A helical minibinder against primosomal replication protein N

The starting design is a 93-residue minibinder that rests its second and third helices against primosomal replication protein N from Pseudomonadota. All structures and binding changes described here are computational predictions, not laboratory measurements.

Target sequence: MEGRVLANDGLRRTPAGLASLNLRLGHESPQREAGHERKVQCELEAVAYGDPAMRLAALTEGATVGLAGFLERKSLRDPRPILHITEFEIKE

Starting design: SRRLLEKVRGMSPVRAYDFLYKLHKAYGRRTFGSEELARRFAFAVFEEMAGELARALRTKDPGERARRLLAAMDRMEVVMKRKAAAMRARLAQ

Predicted starting complex, target first:
């Protein structure tokens, strides 16, 4: 998916010493559904670990990035989704 | 530091950051001999330097950007040497 960076919390360290990075992303795209075109908008929290976290740390608000990964719940007690980024392409 | 500055000053913030991170990983790989230690070394350096470097790279005025990048790179060299020494000491234990 393609997302625009709304917030970048900066590099942090997990208890195990692994780099982590949390982002909030805005998504807008034209979509077709049941033969109709519509514009969709949403926000999504995302996280990266290790090399992806280090490479994405300099993203600024407004930057556009292509992202791929998997959704998971934020925690055992919080079913809200967060995107775990495994692949990305930074738009220049 | 001056040659490195000339290399990165024309890059976008994201590209410059990625380049510098990879450079420090390469140094860590040569110095410690493993990819895992290289990542830990580079992270230790950038954990300390990321804020200053990001601010320098995002600076709009080209003259001020160059000045801030030079200062950040000079400090990063000091940080790099300190983190390398700390890692060597830990591995010797």
């Amino acid at each position: 998916m393609e997302g625009r960076v709304l917030a970048n919390d900066g590099l942090r360290r997990t208890p195990a010493g692994l780099a982590s990075l949390n982002l909030r992303l805005g998504h807008e795209s034209p979509q077709r559904e049941a033969g109709h075109e519509r514009k969709v908008q949403c926000e999504l929290e995302a996280v990266a670990y290790g090399d992806p976290a280090m490479r994405l740390a300099a993203l600024t608000e407004g930057a556009t990035v292509g992202l791929a990964g998997f959704l998971e719940r934020k925690s055992l007690r919080d079913p809200r989704p967060i995107l775990h980024i495994t692949e990305f392409e930074i738009k220049e | 530091s001056r040659r490195l500055l000339e290399k990165v000053r024309g890059m976008s913030p994201v590209r410059a950051y990625d380049f510098l991170y990879k450079l420090h990983k390469a140094y860590g790989r040569r110095t410690f001999g493993s990819e895992e230690l290289a990542r830990r070394f580079a992270f230790a350096v950038f954990e300390e330097m990321a804020g200053e470097l990001a601010r320098a790279l995002r600076t709009k005025d080209p003259g001020e950007r160059a000045r801030r990048l030079l200062a950040a790179m000079d400090r990063m060299e000091v940080v790099m040497k300190r983190k390398a020494a700390a890692m060597r000491a830990r591995l010797a234990q």

On binder helix 2, V14 meets target L59 and I90, Y17 lies against target A57 and A58, and Y21 covers target D51, M54 and R55, hydrogen-bonding to D51. Binder R15, D18 and K25 form salt bridges with target E92, R55 and D51, respectively, while binder K22 sits near the like-charged R55. On helix 3, F43 contacts target R13, A19 and M54, F46 also meets M54, E47 pairs with target R13, and R58 rests against target T60. Each mutant is built from and compared with the best design so far, the incumbent. Mutations always refer to the binder.

(1) The predicted effect of R15→M, D18→G, F43→Y and A50→K on binding is strongly negative. The mutant has no reliable placement on the target. It gives up the charges that paired with target E92 and R55, and glycine may destabilize helix 2. It also adds a hydroxyl near target M54 and a charge near target L11, so no single cause can be assigned.

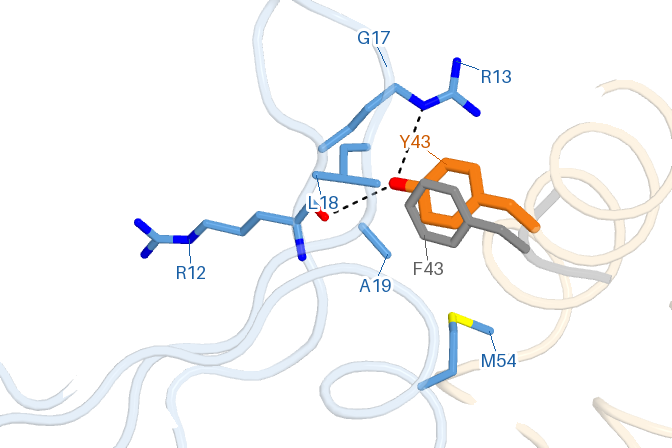
F43→Y beside target R12, R13, G17, L18, A19 and M54, with the old side chain in gray, the new one in orange and target residues in blue. Each close-up shows one of several predicted models, with close polar atoms joined by dashes; only those that persist from model to model count as bonds in the text.

(2) Y17→W, Y21→N, F43→W and R58→M together make predicted binding much weaker. No dependable complex emerges. Asparagine is too small to replace the Y21 ring across target D51, M54 and R55, which may matter, but the accompanying changes beside target A58, A19 and T60 prevent a firm attribution.

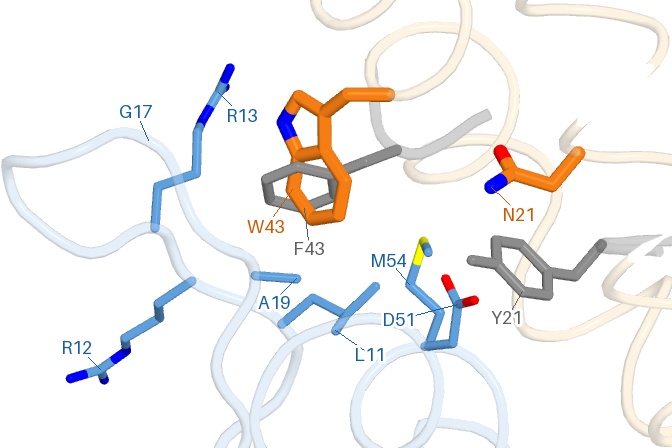
F43→W and Y21→N with target L11, R12, R13, G17, A19, D51 and M54.

(3) With P13→M, Y17→E, F43→Y and E47→H, binding is expected to fall far below that of the incumbent. The docking is again uncertain. Among other changes, a carboxylate replaces the ring that lay against target A57 and A58, plausibly a poor match for their methyl groups.

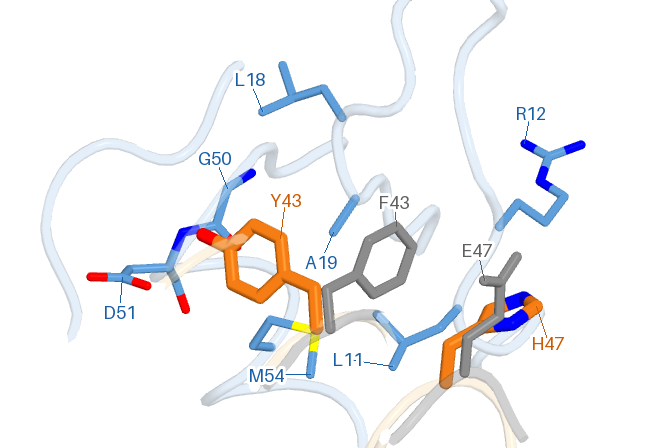
F43→Y and E47→H, overlaid on the earlier design's pose, near target L11, L18, A19, G50, D51 and M54.

(4) If K25→R, F43→W, E47→Y and A54→I are made, binding is predicted to improve greatly. R25 keeps the salt bridge to target D51. W43 stays on target M54 but shifts from R13 and A19 to L18, G50 and D51. Y47 trades the salt bridge with target R13 for close contact with R13, A19 and M54, and hydrogen-bonds to the backbone of G17 and A19. Binder I54 reaches target A57 and A58, where alanine made no steady contact.

Elsewhere, binder R15 and R58 gain hydrogen bonds to the backbone of target I90 and L59, and V14 gains target A58, while F46 slips back from M54. Larger side chains appear to cover the target more fully, although no mutation can be credited alone. All four are carried forward in the new incumbent.

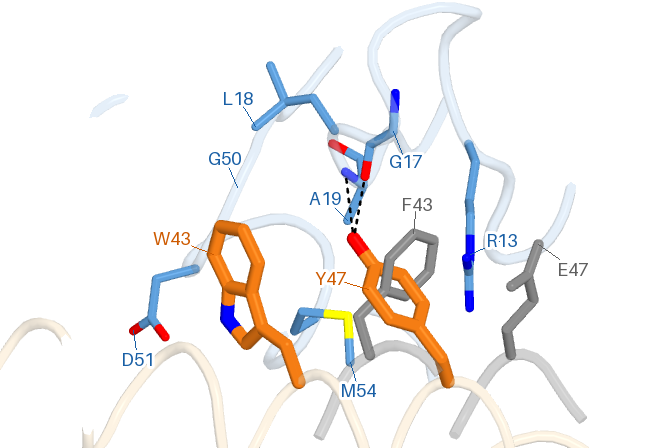
F43→W and E47→Y with target R13, G17, L18, A19, G50, D51 and M54.

(5) With S12→Y, R15→Y, D18→E and R58→M present, the binder's predicted hold loosens sharply. The mutant cannot be placed with confidence. In the incumbent, S12 and R15 both engage target E92, D18 pairs with target R55, and R58 bonds to the backbone of target L59. Disturbing these polar contacts together may be too costly.

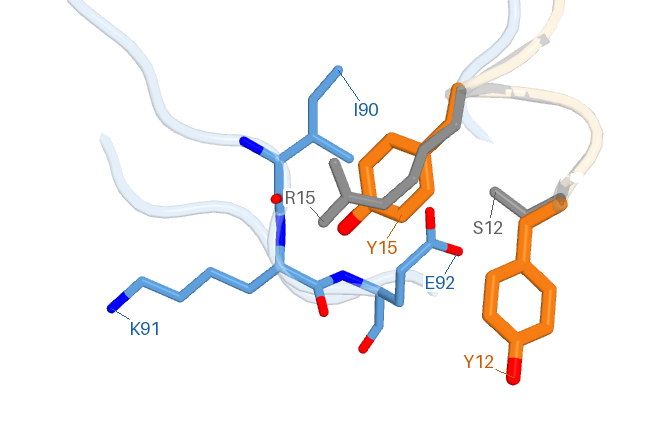
R15→Y and S12→Y, overlaid on the earlier design's pose, beside target I90, K91 and E92.

(6) Y17→I weakens the predicted association relative to the incumbent. The tyrosine lies across target R55, A57 and A58 and hydrogen-bonds to the backbone of M54, whereas isoleucine reaches only A58. Binder R15 also loses its bond to target I90, and W43 exchanges packing for a hydrogen bond at target D51. A short, branched side chain probably cannot span this surface as a ring does.

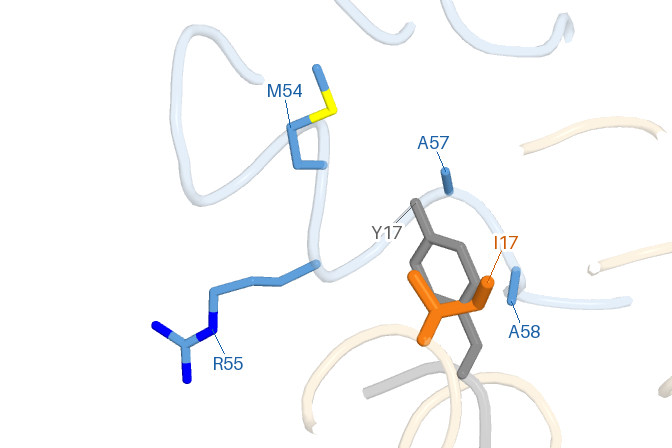
Y17→I with target M54, R55, A57 and A58.

(7) The computed effect of F46→P on binding is strongly negative. No trustworthy pose remains. Since F46 only grazes target M54 in the incumbent, the likely explanation is structural: proline lacks a backbone amide hydrogen and may distort helix 3 between W43 and Y47.

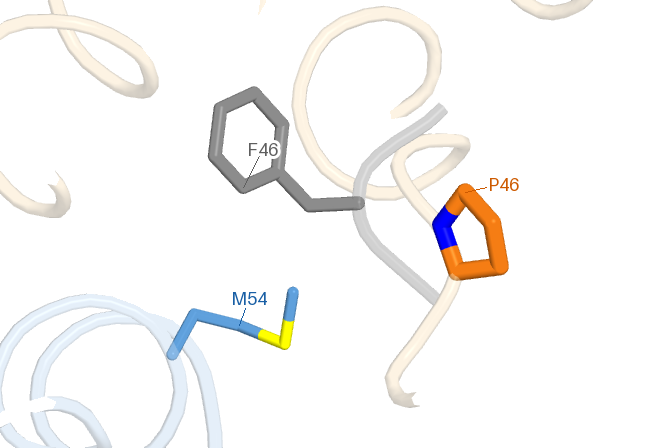
F46→P, overlaid on the earlier design's pose, beside target M54.

(8) D18→N, Y21→F, F46→L and R58→K make modelled binding much weaker. The complex is poorly defined. Although each substitution looks conservative, the set removes the charge facing target R55, the hydroxyl bonded to target D51 and the guanidinium near target L59, and shrinks the side chain near target M54. Their individual costs cannot be separated.

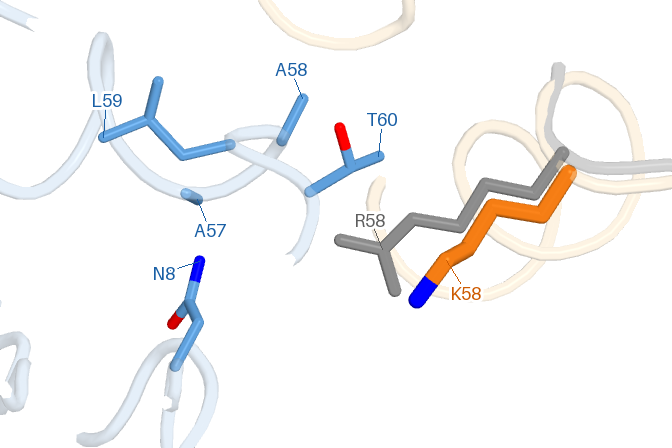
R58→K, overlaid on the earlier design's pose, with target N8, A57, A58, L59 and T60.

(9) With V14→M, binding is expected to stay about level with the incumbent. Methionine keeps the contacts with target A58, L59 and I90 and adds L56, and binder R58 gains a bond to the backbone of target A58. However, binder R15 loses its bond to target I90 and Y17 leaves target A57. This hydrophobic site seems to accept a longer side chain without rewarding it, and valine is retained.

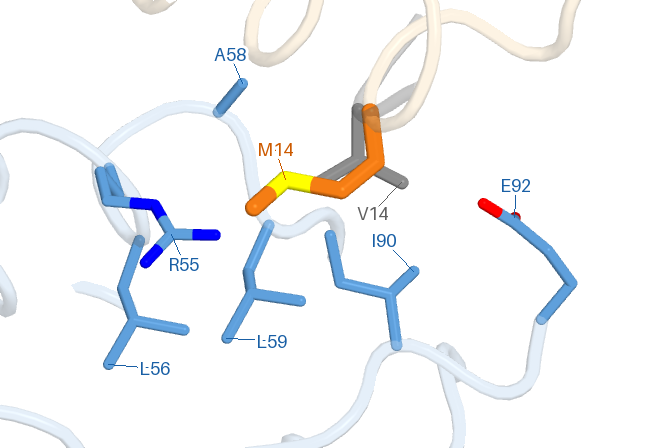
V14→M with target R55, L56, A58, L59, I90 and E92.

(10) If R15→W, Y21→K, W43→M and R58→L are made, predicted binding is severely compromised. No convincing arrangement is found. The mutant lacks the Y21 and W43 rings around target D51 and M54, as well as the arginines bonded to the target backbone at I90 and L59. Any of these losses could contribute.

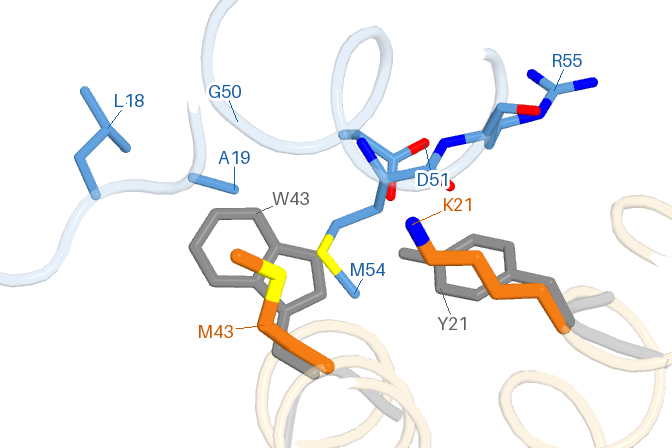
W43→M and Y21→K, overlaid on the earlier design's pose, with target L18, A19, G50, D51, M54 and R55.

(11) With Y21→R present, the modelled hold on the target loosens greatly. This mutation alone leaves the docking unresolved. Arginine could in principle pair with target D51, but it removes the ring covering M54 and R55 and brings positive charge close to R55. Tyrosine probably suits this mixed surface by supplying both a flat face and a hydrogen-bonding group.

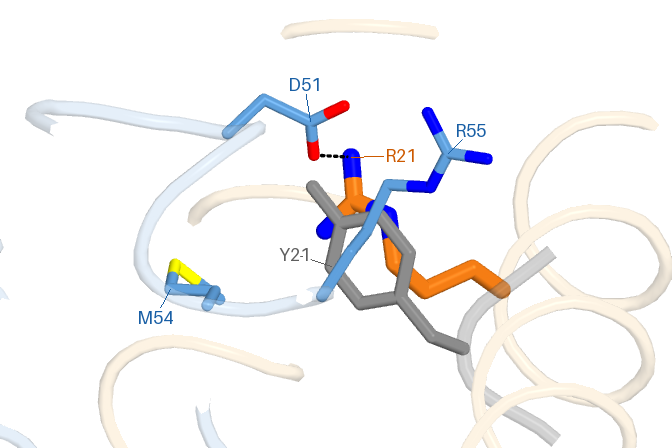
Y21→R with target D51, M54 and R55.

(12) P13→V, R25→W, Y47→P and R58→K greatly weaken the predicted association. V13 remains marginal, W25 cannot keep the salt bridge to target D51, and K58 loses the bond to target L59 and only brushes T60. P47 still meets target R13 and M54 but forfeits the backbone hydrogen bonds to G17 and A19, and it may bend helix 3. A new bond from the W43 backbone to target R13 apparently cannot offset the combined losses.

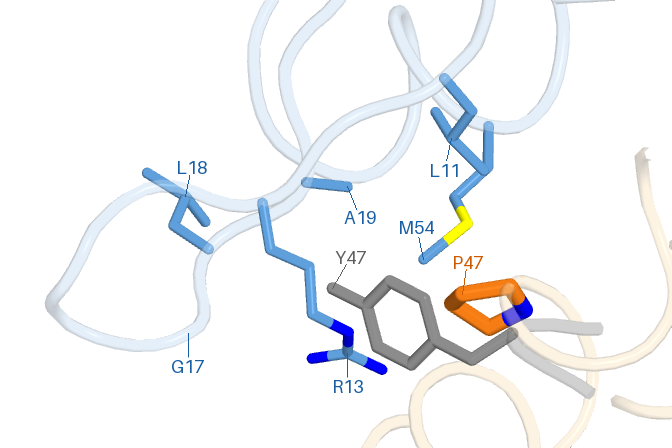
Y47→P with target L11, R13, G17, L18, A19 and M54.

(13) The predicted effect of R15→Y on binding is roughly neutral. The salt bridge to target E92 and the backbone bond to I90 disappear, but the ring settles against both residues, which may compensate. Binder Y47 gains target L11, while W43 loses target D51. R15→Y alone therefore seems insufficient to explain mutant 5. Arginine is retained.

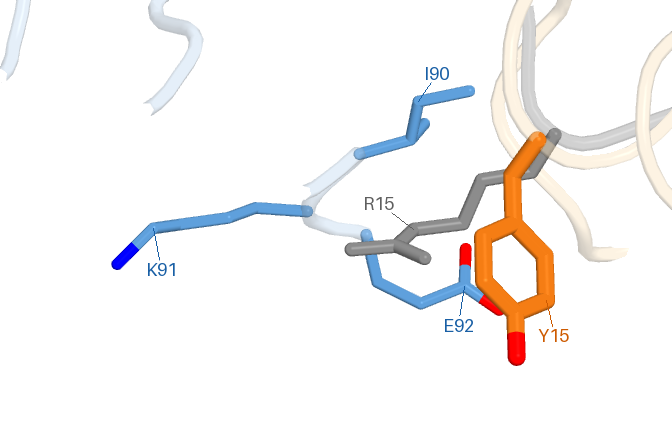
R15→Y with target I90, K91 and E92.

(14) Y17→F makes predicted binding much stronger. Phenylalanine gives up the hydrogen bond to the backbone of target M54 and the contact with R55, and instead lies against M54 while keeping A57 and A58. Binder P13, V14 and D18 now pack with target T60, L56 and R55, respectively, although W43 loses target D51. Together with mutant 6, this suggests that the ring is the useful part and that removing the hydroxyl lets helix 2 seat more closely. This mutant becomes the incumbent.

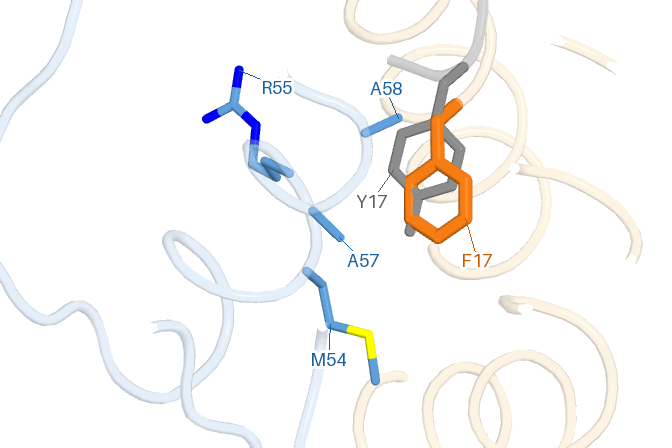
Y17→F with target M54, R55, A57 and A58.

(15) With D18→Y, binding is expected to drop far below that of the incumbent. Tyrosine still touches target R55 but cannot form the salt bridge. Binder P13, V14 and R15 also lose their hold on target T60, L56 and the I90 backbone, respectively. The small acid probably both balances the charge of R55 and leaves room for helix 2 to sit close.

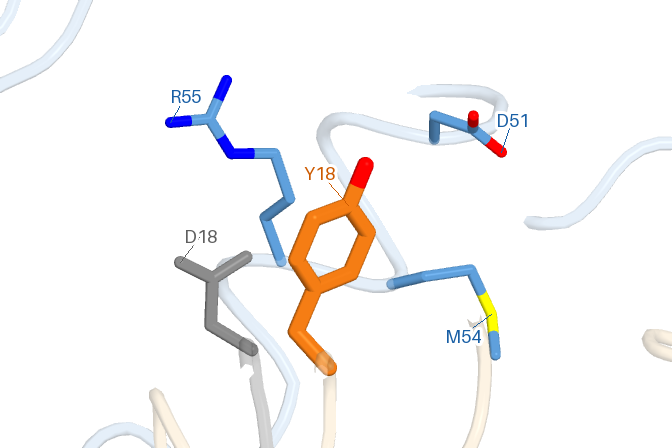
D18→Y with target D51, M54 and R55.

(16) If R15→F is made, predicted binding is compromised. The ring contacts target I90 and E92 without the arginine's hydrogen bond or salt bridge, and binder F17 loses target M54. Tyrosine gave up the same bonds at no evident cost in mutant 13, so their loss is an incomplete explanation. The difference may lie in the hydroxyl, or in the presence of F17 here.

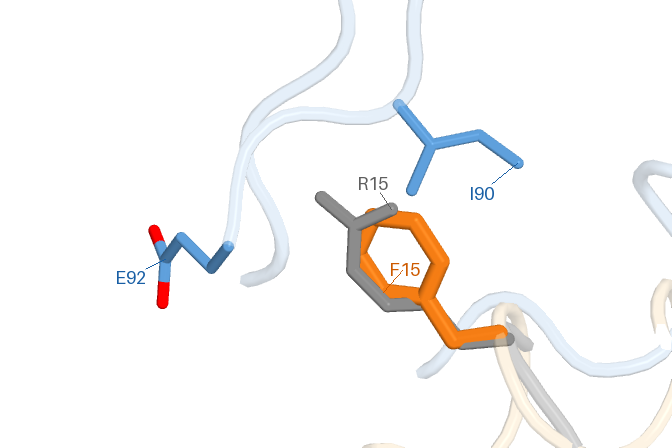
R15→F with target I90 and E92.

(17) With R39→N present, the binder's predicted hold loosens. Arginine on helix 3 only skirts target D51, asparagine makes no steady contact, and binder Y47 loses target M54. These small changes do not clearly explain the result, though a longer-range attraction to D51 may be lost. The incumbent stands.

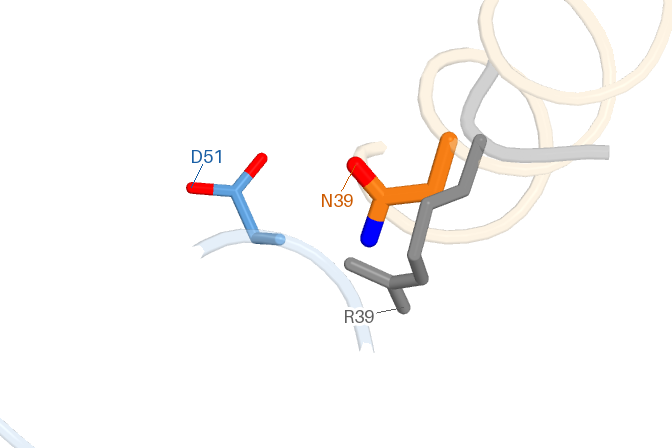
R39→N beside target D51.

The best design is mutant 14, which carries Y17→F, K25→R, F43→W, E47→Y and A54→I. It has a confidently modelled interface and is predicted to bind far better than the starting design.

Final design: SRRLLEKVRGMSPVRAFDFLYKLHRAYGRRTFGSEELARRFAWAVFYEMAGELIRALRTKDPGERARRLLAAMDRMEVVMKRKAAAMRARLAQ

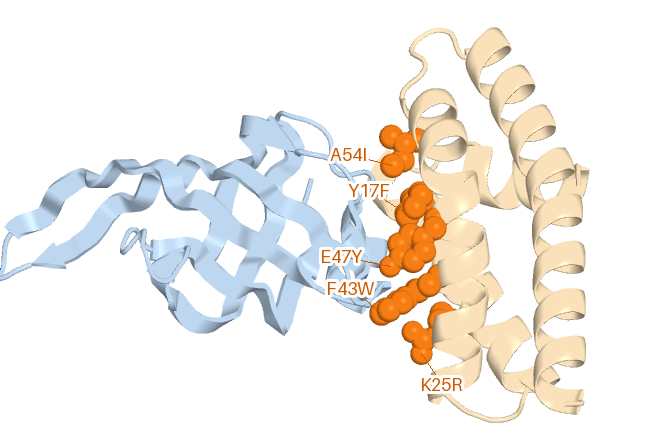
The final complex, with the target in pale blue, the binder in pale orange and side chains that differ from the start as orange spheres.

For this target, the predictions favor aromatic coverage around its M54. Binder position 17 does best with phenylalanine against target M54, A57 and A58, and position 21 with tyrosine spanning D51, M54 and R55. Binder W43 and Y47 extend that coverage toward target R13 and G17 to A19, and I54 covers the target alanines, although their benefit is established only as a group with R25. At position 14, either valine or methionine suits the hydrophobic patch around target L59 and I90.

Around this core, the predictions favor complementary charges: aspartate at binder position 18 for target R55, and basic residues at 25 and, less clearly, 39 for target D51. Arginine is the safest choice at 15, facing target E92, although tyrosine is tolerated in the Y17 background. Arginine at 58 reaches the target backbone at L59 but is never varied alone. The changes to avoid are proline within helix 3, isoleucine at 17, arginine at 21, tyrosine at 18, phenylalanine at 15 and asparagine at 39.